Designing an antibody Fv against ribosomal protein uL18

The binder covers a surface of loops, strands and helix, rich in lysine and arginine and dotted with aromatic rings, on large ribosomal subunit protein uL18 from the Microgenomates group. All structures and binding effects here are computed, not measured, and may be mistaken.

Target: MKKATKKTVKNYKRNRVVVFRSNQHIYVQIIDDSKGATLVSASDHEIKGTKNTEAQKLQETQKMQIARMVGKLLAEKAKKQKVGKAYFDRRGYKYHGRIKALAEGAREEGLDF

Starting binder: VH: EVKLEESGGGLVQPGGSMKLSCAASGFEFSFNDMDWVRQSPEKGLEWVAEIKPESQLYAIHYAESVKGRFTVSRDDSKSSVYLQMNSLRAEDTGIYYCSGEAYTYWGQGTLVTVSA VL: QVVLTQSPGIMSASPGEKVTITCSASSSVDEIYWFQQKPGTSPKLWIYSTSTLASGVPARFRGSGSGTSYSLTISRMEAEDAATYYCQQSSGDTETFGGGTKLEIK

Predicted complex (target, then binder):
């Protein structure tokens, strides 16, 4: 049986921010495809509690708030590794909801993609 | 307030060409996919084309029914997306919408009529 | 390409009645979006990521499903819910909409 597939055309000159999402969890990596190496990663399992004030201010669900914090954590780790400009491999997910929140969090913390 | 405004529709003969434009404001156009979707009484809603943002390397995808005849493009500096339609057929008749931010925002549509 | 088949094509419901609209995919998809459209207007995003209500959508609406089987449910029909509902998927390189379900008030 043929399954629908999600394709991203790789750019070996730029690092790749790739996101993985399930109903319960979100996980993100930055990959250097020229070396086949994961440079940094972040997941919702690493997130300690956050203040309800930020979710309230942004009018986000708890899952979206967690995704935003995962993005911020990724960017913090990327800064320490001096990760340059990247591109966003959403694996076919729309730029909305948790995916958008994650990207916004990472960009707010300075990740260039 | 988010605004999407399509323009460029009208009457055209089969085999003709037409270019649609969509001007956007009020959201982060440069980070969003932009889609063209058309609607007719016979087929309902039908996706036409998508152009992705620079963060996804401006990747483009077309519905099979328009591939090779239509070209989508964008100009992030003008917050605009375009649809060049060539070799038009009667079945291309419909209201053409542009849409952004994962279909959160839609324009009012522009009517394209392909008729002799 | 993934074909989405909506059922029923047309239905009527009395005020207060529970309504269920189904969307069946020809192959597994990750999630379904739902749109509401009233005559003379553009479609509105109604439910995204299968089960999350878009802004301003009444709590009587629910989306559910996985794999190839998805549904939109209205717990208690109201007159303002009369509209055409479309499901949509974006797995892979192409996107498809269902044929629509016209929901009328009795």
């Amino acid at each position: 049986m043929k399954k629908a597939t999600k394709k991203t055309v790789k750019n070996y000159k730029r690092n790749r921010v790739v996101v993985f999402r399930s109903n319960q969890h979100i996980y993100v990596q930055i990959i250097d495809d020229s070396k086949g190496a994961t440079l940094v990663s972040a997941s919702d399992h690493e997130i300690k509690g956050t203040k309800n004030t930020e979710a309230q201010k942004l009018q986000e669900t708890q899952k979206m708030q967690i995704a935003r914090m995962v993005g911020k954590l990724l960017a913090e780790k990327a800064k320490k590794q001096k990760v340059g400009k990247a591109y966003f491999d959403r694996r076919g997910y729309k730029y909305h909801g948790r995916i958008k929140a994650l990207a916004e969090g990472a960009r707010e913390e300075g990740l260039d993609f | 307030e988010v605004k999407l405004e399509e323009s460029g529709g009208g009457l055209v003969q089969p085999g003709g060409s037409m270019k649609l434009s969509c001007a956007a404001s009020g959201f982060e156009f440069s980070f969003n996919d932009m889609d063209w979707v058309r609607q007719s009484p016979e087929k309902g809603l039908e996706w036409v084309a998508e152009i992705k943002p620079e963060s996804q390397l401006y990747a483009i995808h077309y519905a099979e029914s328009v591939k090779g005849r239509f070209t989508v493009s964008r100009d992030d500096s003008k917050s605009s997306v375009y649809l060049q339609m060539n070799s038009l057929r009667a079945e291309d008749t419909g209201i053409y919408y542009c849409s952004g931010e994962a279909y959160t925002y839609w324009g009012q549509g522009t009517l394209v009529t392909v008729s002799a | 390409q993934v074909v989405l088949t909506q059922s029923p094509g047309i239905m009527s419901a009395s005020p207060g009645e529970k309504v269920t609209i189904t969307c069946s995919a020809s192959s597994s998809v990750d999630e379904i979006y739902w749109f509401q459209q009233k005559p003379g207007t553009s479609p509105k995003l109604w439910i995204y990521s299968t089960s999350t209500l878009a802004s301003g959508v009444p709590a009587r609406f629910r989306g559910s499903g996985s794999g190839t089987s998805y549904s939109l449910t209205i717990s208690r029909m109201e007159a303002e819910d009369a509209a055409t509902y479309y499901c949509q998927q974006s797995s892979g390189d192409t996107e498809t909409f269902g044929g629509g379900t016209k929901l009328e008030i009795k």

HC and LC mark the binder's heavy and light chains; residues without a chain label belong to the target. Numbering is sequential along each chain. Each variant is made from the template, the best design so far.

1. Q: HC Phe31, in CDR-H1, rests against Tyr95 and Arg107. Would you expect HC Phe31Asp to destabilise the complex? A: Yes, the complex is predicted to be destabilised, so the template stands. Aspartate keeps the Tyr95 contact and forms a salt bridge with Arg107, but LC Gln88 loses its hydrogen bond to Lys94. The new charge pair may not repay the cost of shedding water.

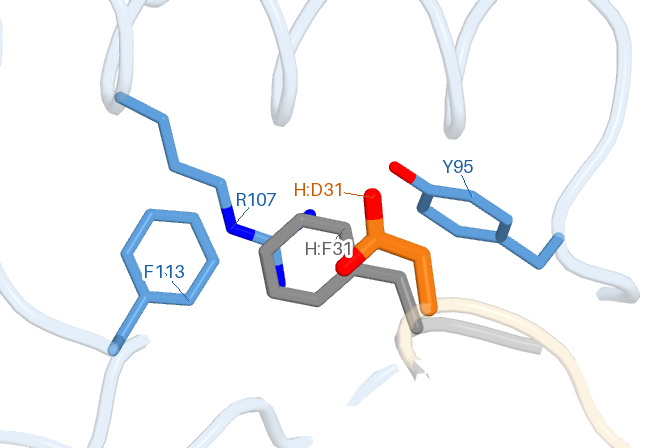
HC Phe31Asp, with the old side chain in gray, the new in orange, and target Tyr95, Arg107 and Phe113 in blue. Dashes in these pictures mark polar contacts in a single prediction; the description keeps to bonds found in a majority of the models.

2. Q: HC Lys52, in CDR-H2, sits near the similarly charged Arg90. Is the HC Lys52Arg variant going to bind worse? A: No, better by prediction, and it becomes the template. Arginine packs against Arg90, HC Glu50 gains a salt bridge to Arg90, and HC His61 meets Lys6. These gains probably outweigh repulsion from Lys6 and Arg90.

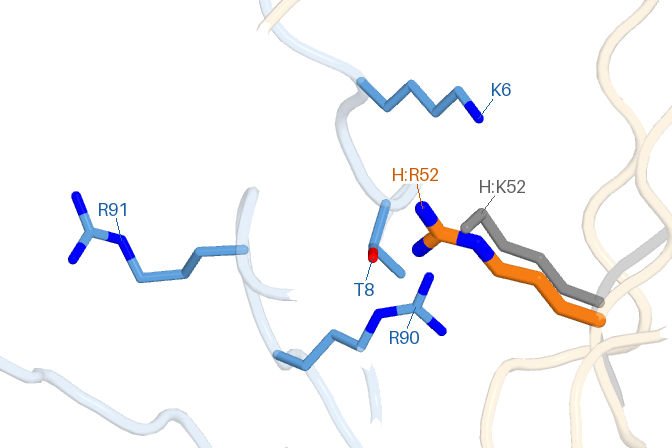
HC Lys52Arg beside target Lys6, Arg90 and Arg91.

3. Q: HC Leu57, in CDR-H2, lies against Tyr87. Is HC Leu57Tyr an upgrade over the template? A: No, it is a large predicted downgrade. Tyrosine hydrogen-bonds to Asn11 and contacts Arg14 and Tyr87, but HC Glu50 and HC Arg52 lose interactions with Arg90, and HC Gln56 with Phe88. The bulkier ring seems to unsettle its loop.

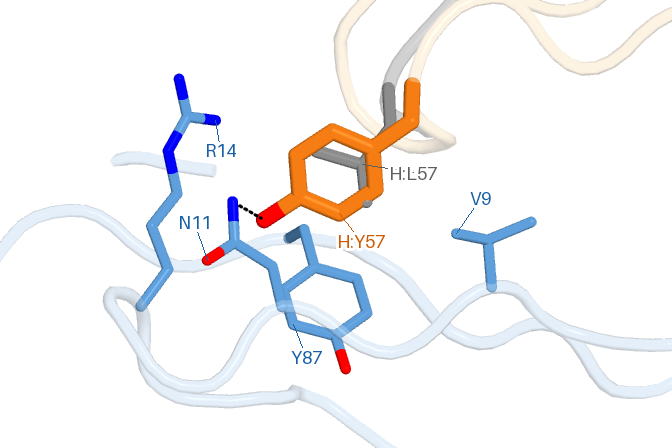
HC Leu57Tyr beside target Asn11, Arg14 and Tyr87.

4. Q: HC Leu57Gly replaces the same leucine against Tyr87. Would one expect this variant to bind less well than the template? A: Yes, far weaker binding is predicted. Glycine makes no lasting contact, the binder shifts, and the salt bridge from HC Glu50 to Arg90 disappears. Leucine probably helps seat the loop.

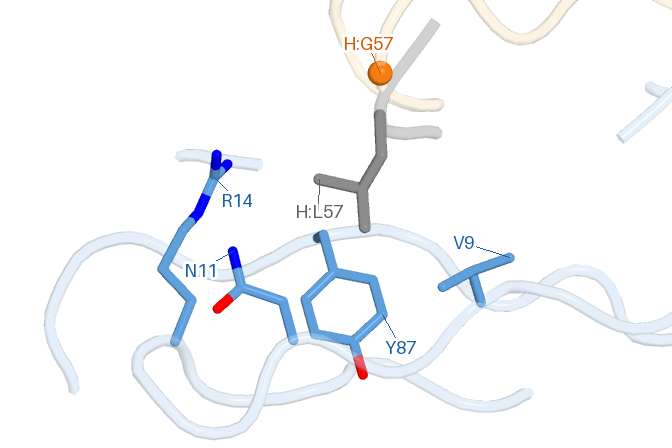
HC Leu57Gly beside target Asn11, Arg14 and Tyr87.

5. Q: In the current template, HC Phe31 leans on Arg107. Would you expect HC Phe31Lys to destabilise the complex? A: No, it is predicted to be stabilised, and the mutation is kept. Lysine only grazes Tyr95 and Arg107, while HC Ser55 gains contact with Phe113 and HC Asn32 leaves Tyr95. Lysine's own contacts do not explain the gain.

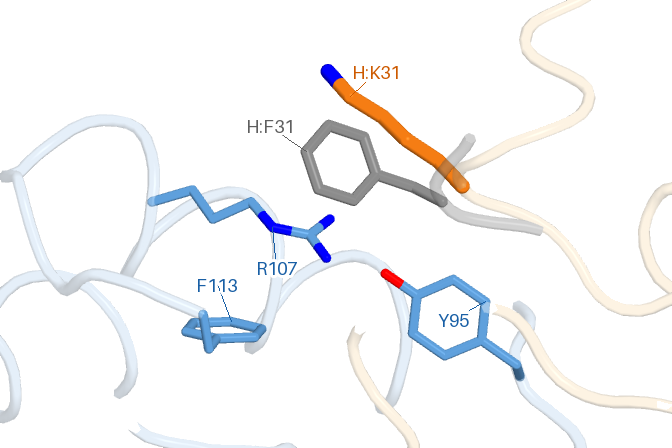
HC Phe31Lys beside target Tyr95, Arg107 and Phe113.

6. Q: HC Ser55, in CDR-H2, touches Phe113, hydrogen-bonds to Arg107 and pairs backbone to backbone with Phe88. Is the HC Ser55Arg variant going to bind worse? A: Yes, far worse by prediction. Arginine presses against Arg107, this position's backbone bond is lost, and HC Glu54 loses its salt bridge to Arg14. A long, positive side chain probably suits neither Arg107 nor the nearby nonpolar surface.

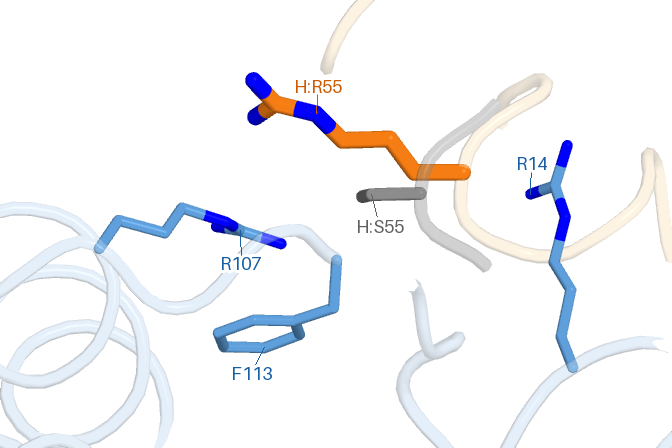
HC Ser55Arg beside target Arg14, Arg107 and Phe113.

7. Q: HC Ser55Phe replaces the same serine next to Phe88, Arg107 and Phe113. Is it an upgrade over the template? A: Yes, it is a predicted upgrade and is carried forward. Phenylalanine gives up the Arg107 hydrogen bond, keeps the backbone bond and nestles against Phe88, Tyr95 and Phe113. Burying a ring in this aromatic cluster likely supplies the gain.

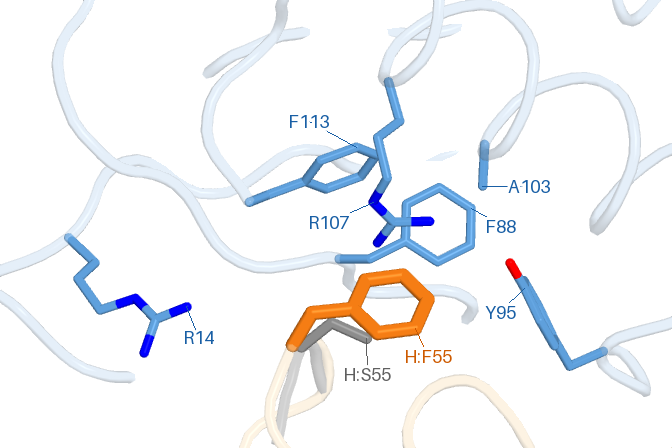
HC Ser55Phe beside target Phe88, Tyr95 and Phe113.

8. Q: LC Tyr33, in CDR-L1, lies along Lys94 and hydrogen-bonds to His96. Would one anticipate LC Tyr33Trp binding less well than the template? A: No, comparable binding is predicted, and tyrosine stays. Tryptophan packs against both residues without the hydrogen bond, while LC Asp93 gains a backbone bond to Ala4. Gains and losses may cancel.

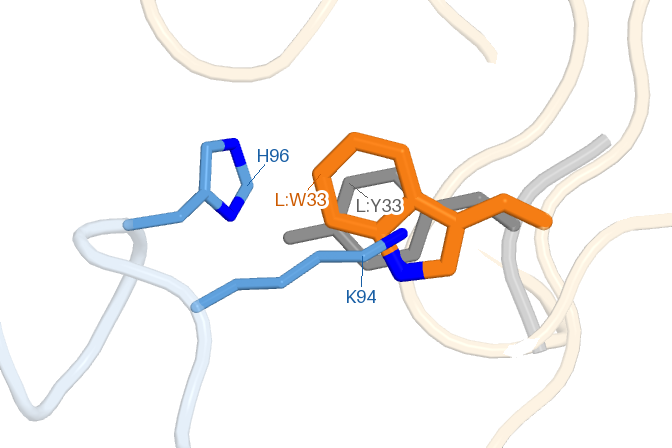
LC Tyr33Trp beside target Lys94 and His96.

9. Q: HC Leu57 now touches Thr8, Asn11 and Tyr87. Would you expect HC Leu57His to destabilise the complex? A: Yes, severe destabilisation is predicted. Histidine merely brushes Tyr87. Despite new contacts elsewhere, HC Arg52 loses its hydrogen bond to the Arg91 backbone, and HC Glu54 its bridge to Arg14. A flat, polar ring apparently cannot reproduce leucine's fit.

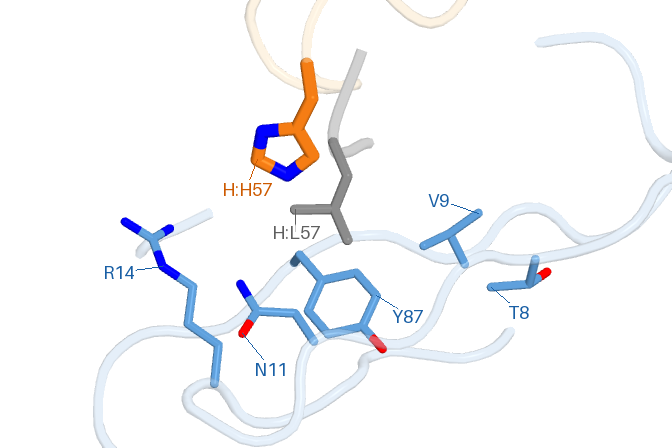
HC Leu57His beside target Thr8, Asn11 and Tyr87.

10. Q: LC Asp30, in CDR-L1, scarcely reaches Arg21 and Tyr93. Is the LC Asp30Lys variant going to bind worse? A: No, about equally by prediction, so the template is unchanged. Lysine rests on Tyr93 but approaches the positive Arg91, and polar contacts rearrange elsewhere. Repulsion may offset the added packing.

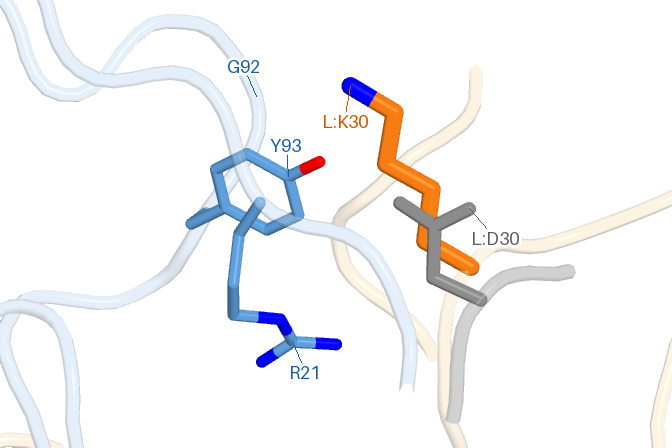
LC Asp30Lys beside target Arg21, Gly92 and Tyr93.

11. Q: HC Phe55 sits among Phe88, Tyr95 and Phe113. Is HC Phe55Ala an upgrade over the template? A: No, a steep downgrade is predicted. Alanine keeps the backbone bond but packs only against Phe113, and HC Asn32 loses its hydrogen bond to Lys100. Backbone pairing seems unable to compensate for the missing ring.

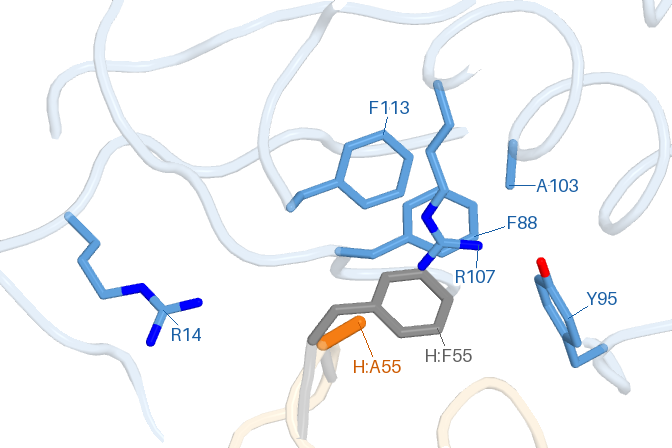
HC Phe55Ala beside target Phe88, Tyr95 and Phe113.

12. Q: LC Glu95, in CDR-L3, skims Lys7 and Lys94. Would one expect the LC Glu95Gln variant to bind less well than the template? A: No, similar binding is predicted, and glutamate stays. Glutamine makes only glancing contact with Lys94, and the unchanged outcome suggests the charge contributes little here.

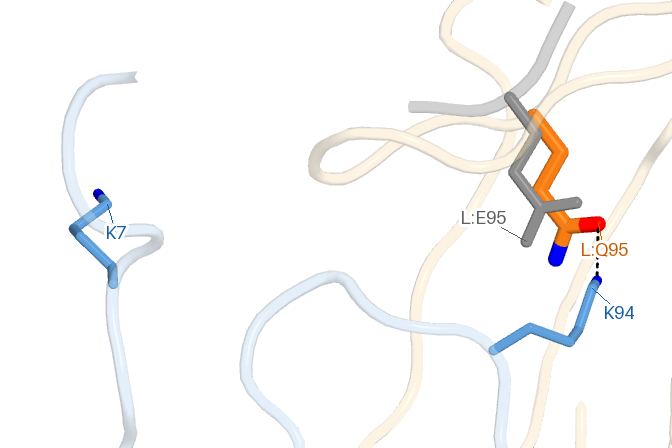
LC Glu95Gln beside target Lys7 and Lys94.

13. Q: HC Phe55Met replaces the ring facing Phe88, Tyr95 and Phe113. Would you expect it to destabilise the complex? A: Yes, the complex is predicted to be much less stable. Methionine keeps those partners and the backbone bond, although HC Asn32 again loses Lys100. The contacts hardly explain so large a drop; perhaps a rigid ring fills the site better than a flexible chain.

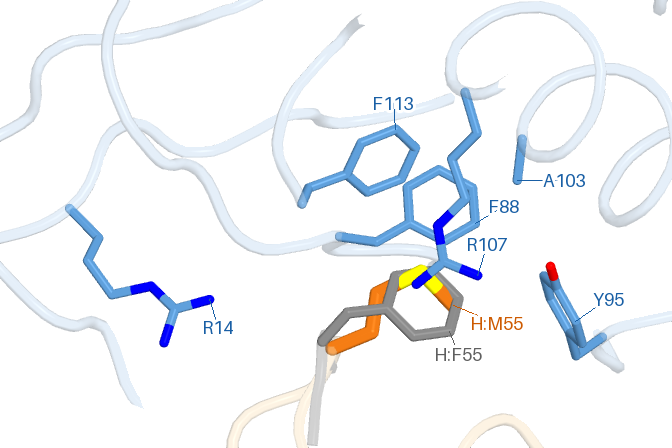
HC Phe55Met beside target Phe88, Tyr95 and Phe113.

14. Q: HC Lys31 now lies against the positive Arg107. Is the HC Lys31Asn variant going to bind worse? A: No, it is expected to bind about equally, and lysine stays. Asparagine only brushes Tyr95 and Arg107, so lysine's earlier benefit probably does not depend on its charge.

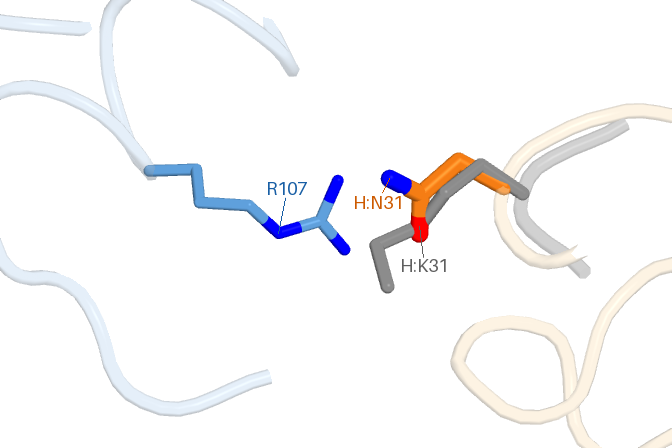
HC Lys31Asn beside target Arg107.

15. Q: LC Asp30 lightly touches Arg21 and Tyr93. Is LC Asp30Asn an upgrade over the template? A: No, it is a predicted sideways move and is not kept. Asparagine contacts Tyr93 and hydrogen-bonds to the Gly92 backbone, while LC Tyr33 loses its bond to His96, possibly an even trade.

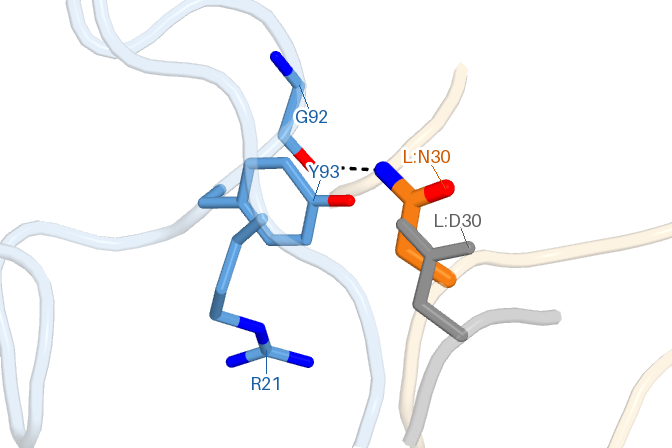
LC Asp30Asn beside target Arg21, Gly92 and Tyr93.

16. Q: LC Ser90, in CDR-L3, hydrogen-bonds to Lys94. Would one anticipate LC Ser90Gly binding less well than the template? A: No, comparable binding is expected, and serine stays. Glycine just grazes Gly92 and Lys94. The lost bond appears dispensable, perhaps because Lys94 has other partners.

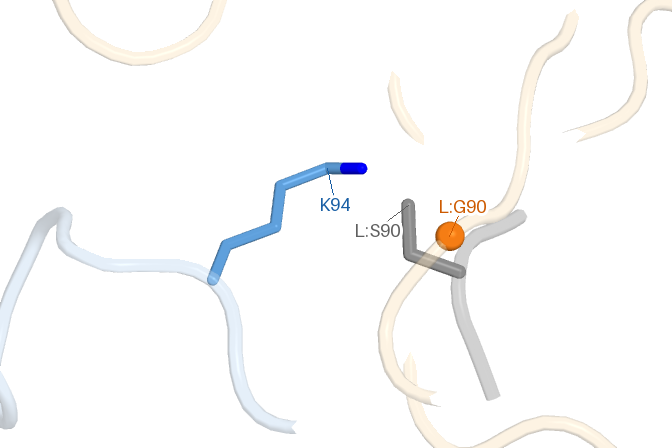
LC Ser90Gly beside target Lys94.

The best design combines HC Phe31Lys, HC Lys52Arg and HC Ser55Phe, and is predicted to bind far better than the starting binder.

Final binder: VH: EVKLEESGGGLVQPGGSMKLSCAASGFEFSKNDMDWVRQSPEKGLEWVAEIRPEFQLYAIHYAESVKGRFTVSRDDSKSSVYLQMNSLRAEDTGIYYCSGEAYTYWGQGTLVTVSA VL: QVVLTQSPGIMSASPGEKVTITCSASSSVDEIYWFQQKPGTSPKLWIYSTSTLASGVPARFRGSGSGTSYSLTISRMEAEDAATYYCQQSSGDTETFGGGTKLEIK

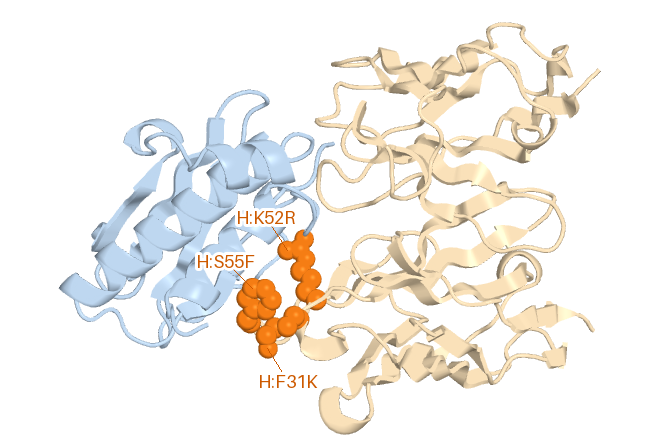
The final complex, with the target pale blue, the binder pale orange and the mutated side chains as orange spheres.

The predictions favor an interface anchored by CDR-H2. They call for phenylalanine at HC 55, against Phe88, Tyr95 and Phe113; branched, nonpolar leucine at HC 57, against Tyr87; and arginine at HC 52, beside Arg90, whose charge is met by HC Asp33 and HC Glu50. At HC 31 they favor lysine or asparagine. The light-chain positions tested tolerate their mutations without predicted gain.

They disfavor aspartate at HC 31; arginine, alanine or methionine at HC 55; and tyrosine, histidine or glycine at HC 57. Even on this positive surface, a close fit in CDR-H2 appears to matter more than an extra salt bridge.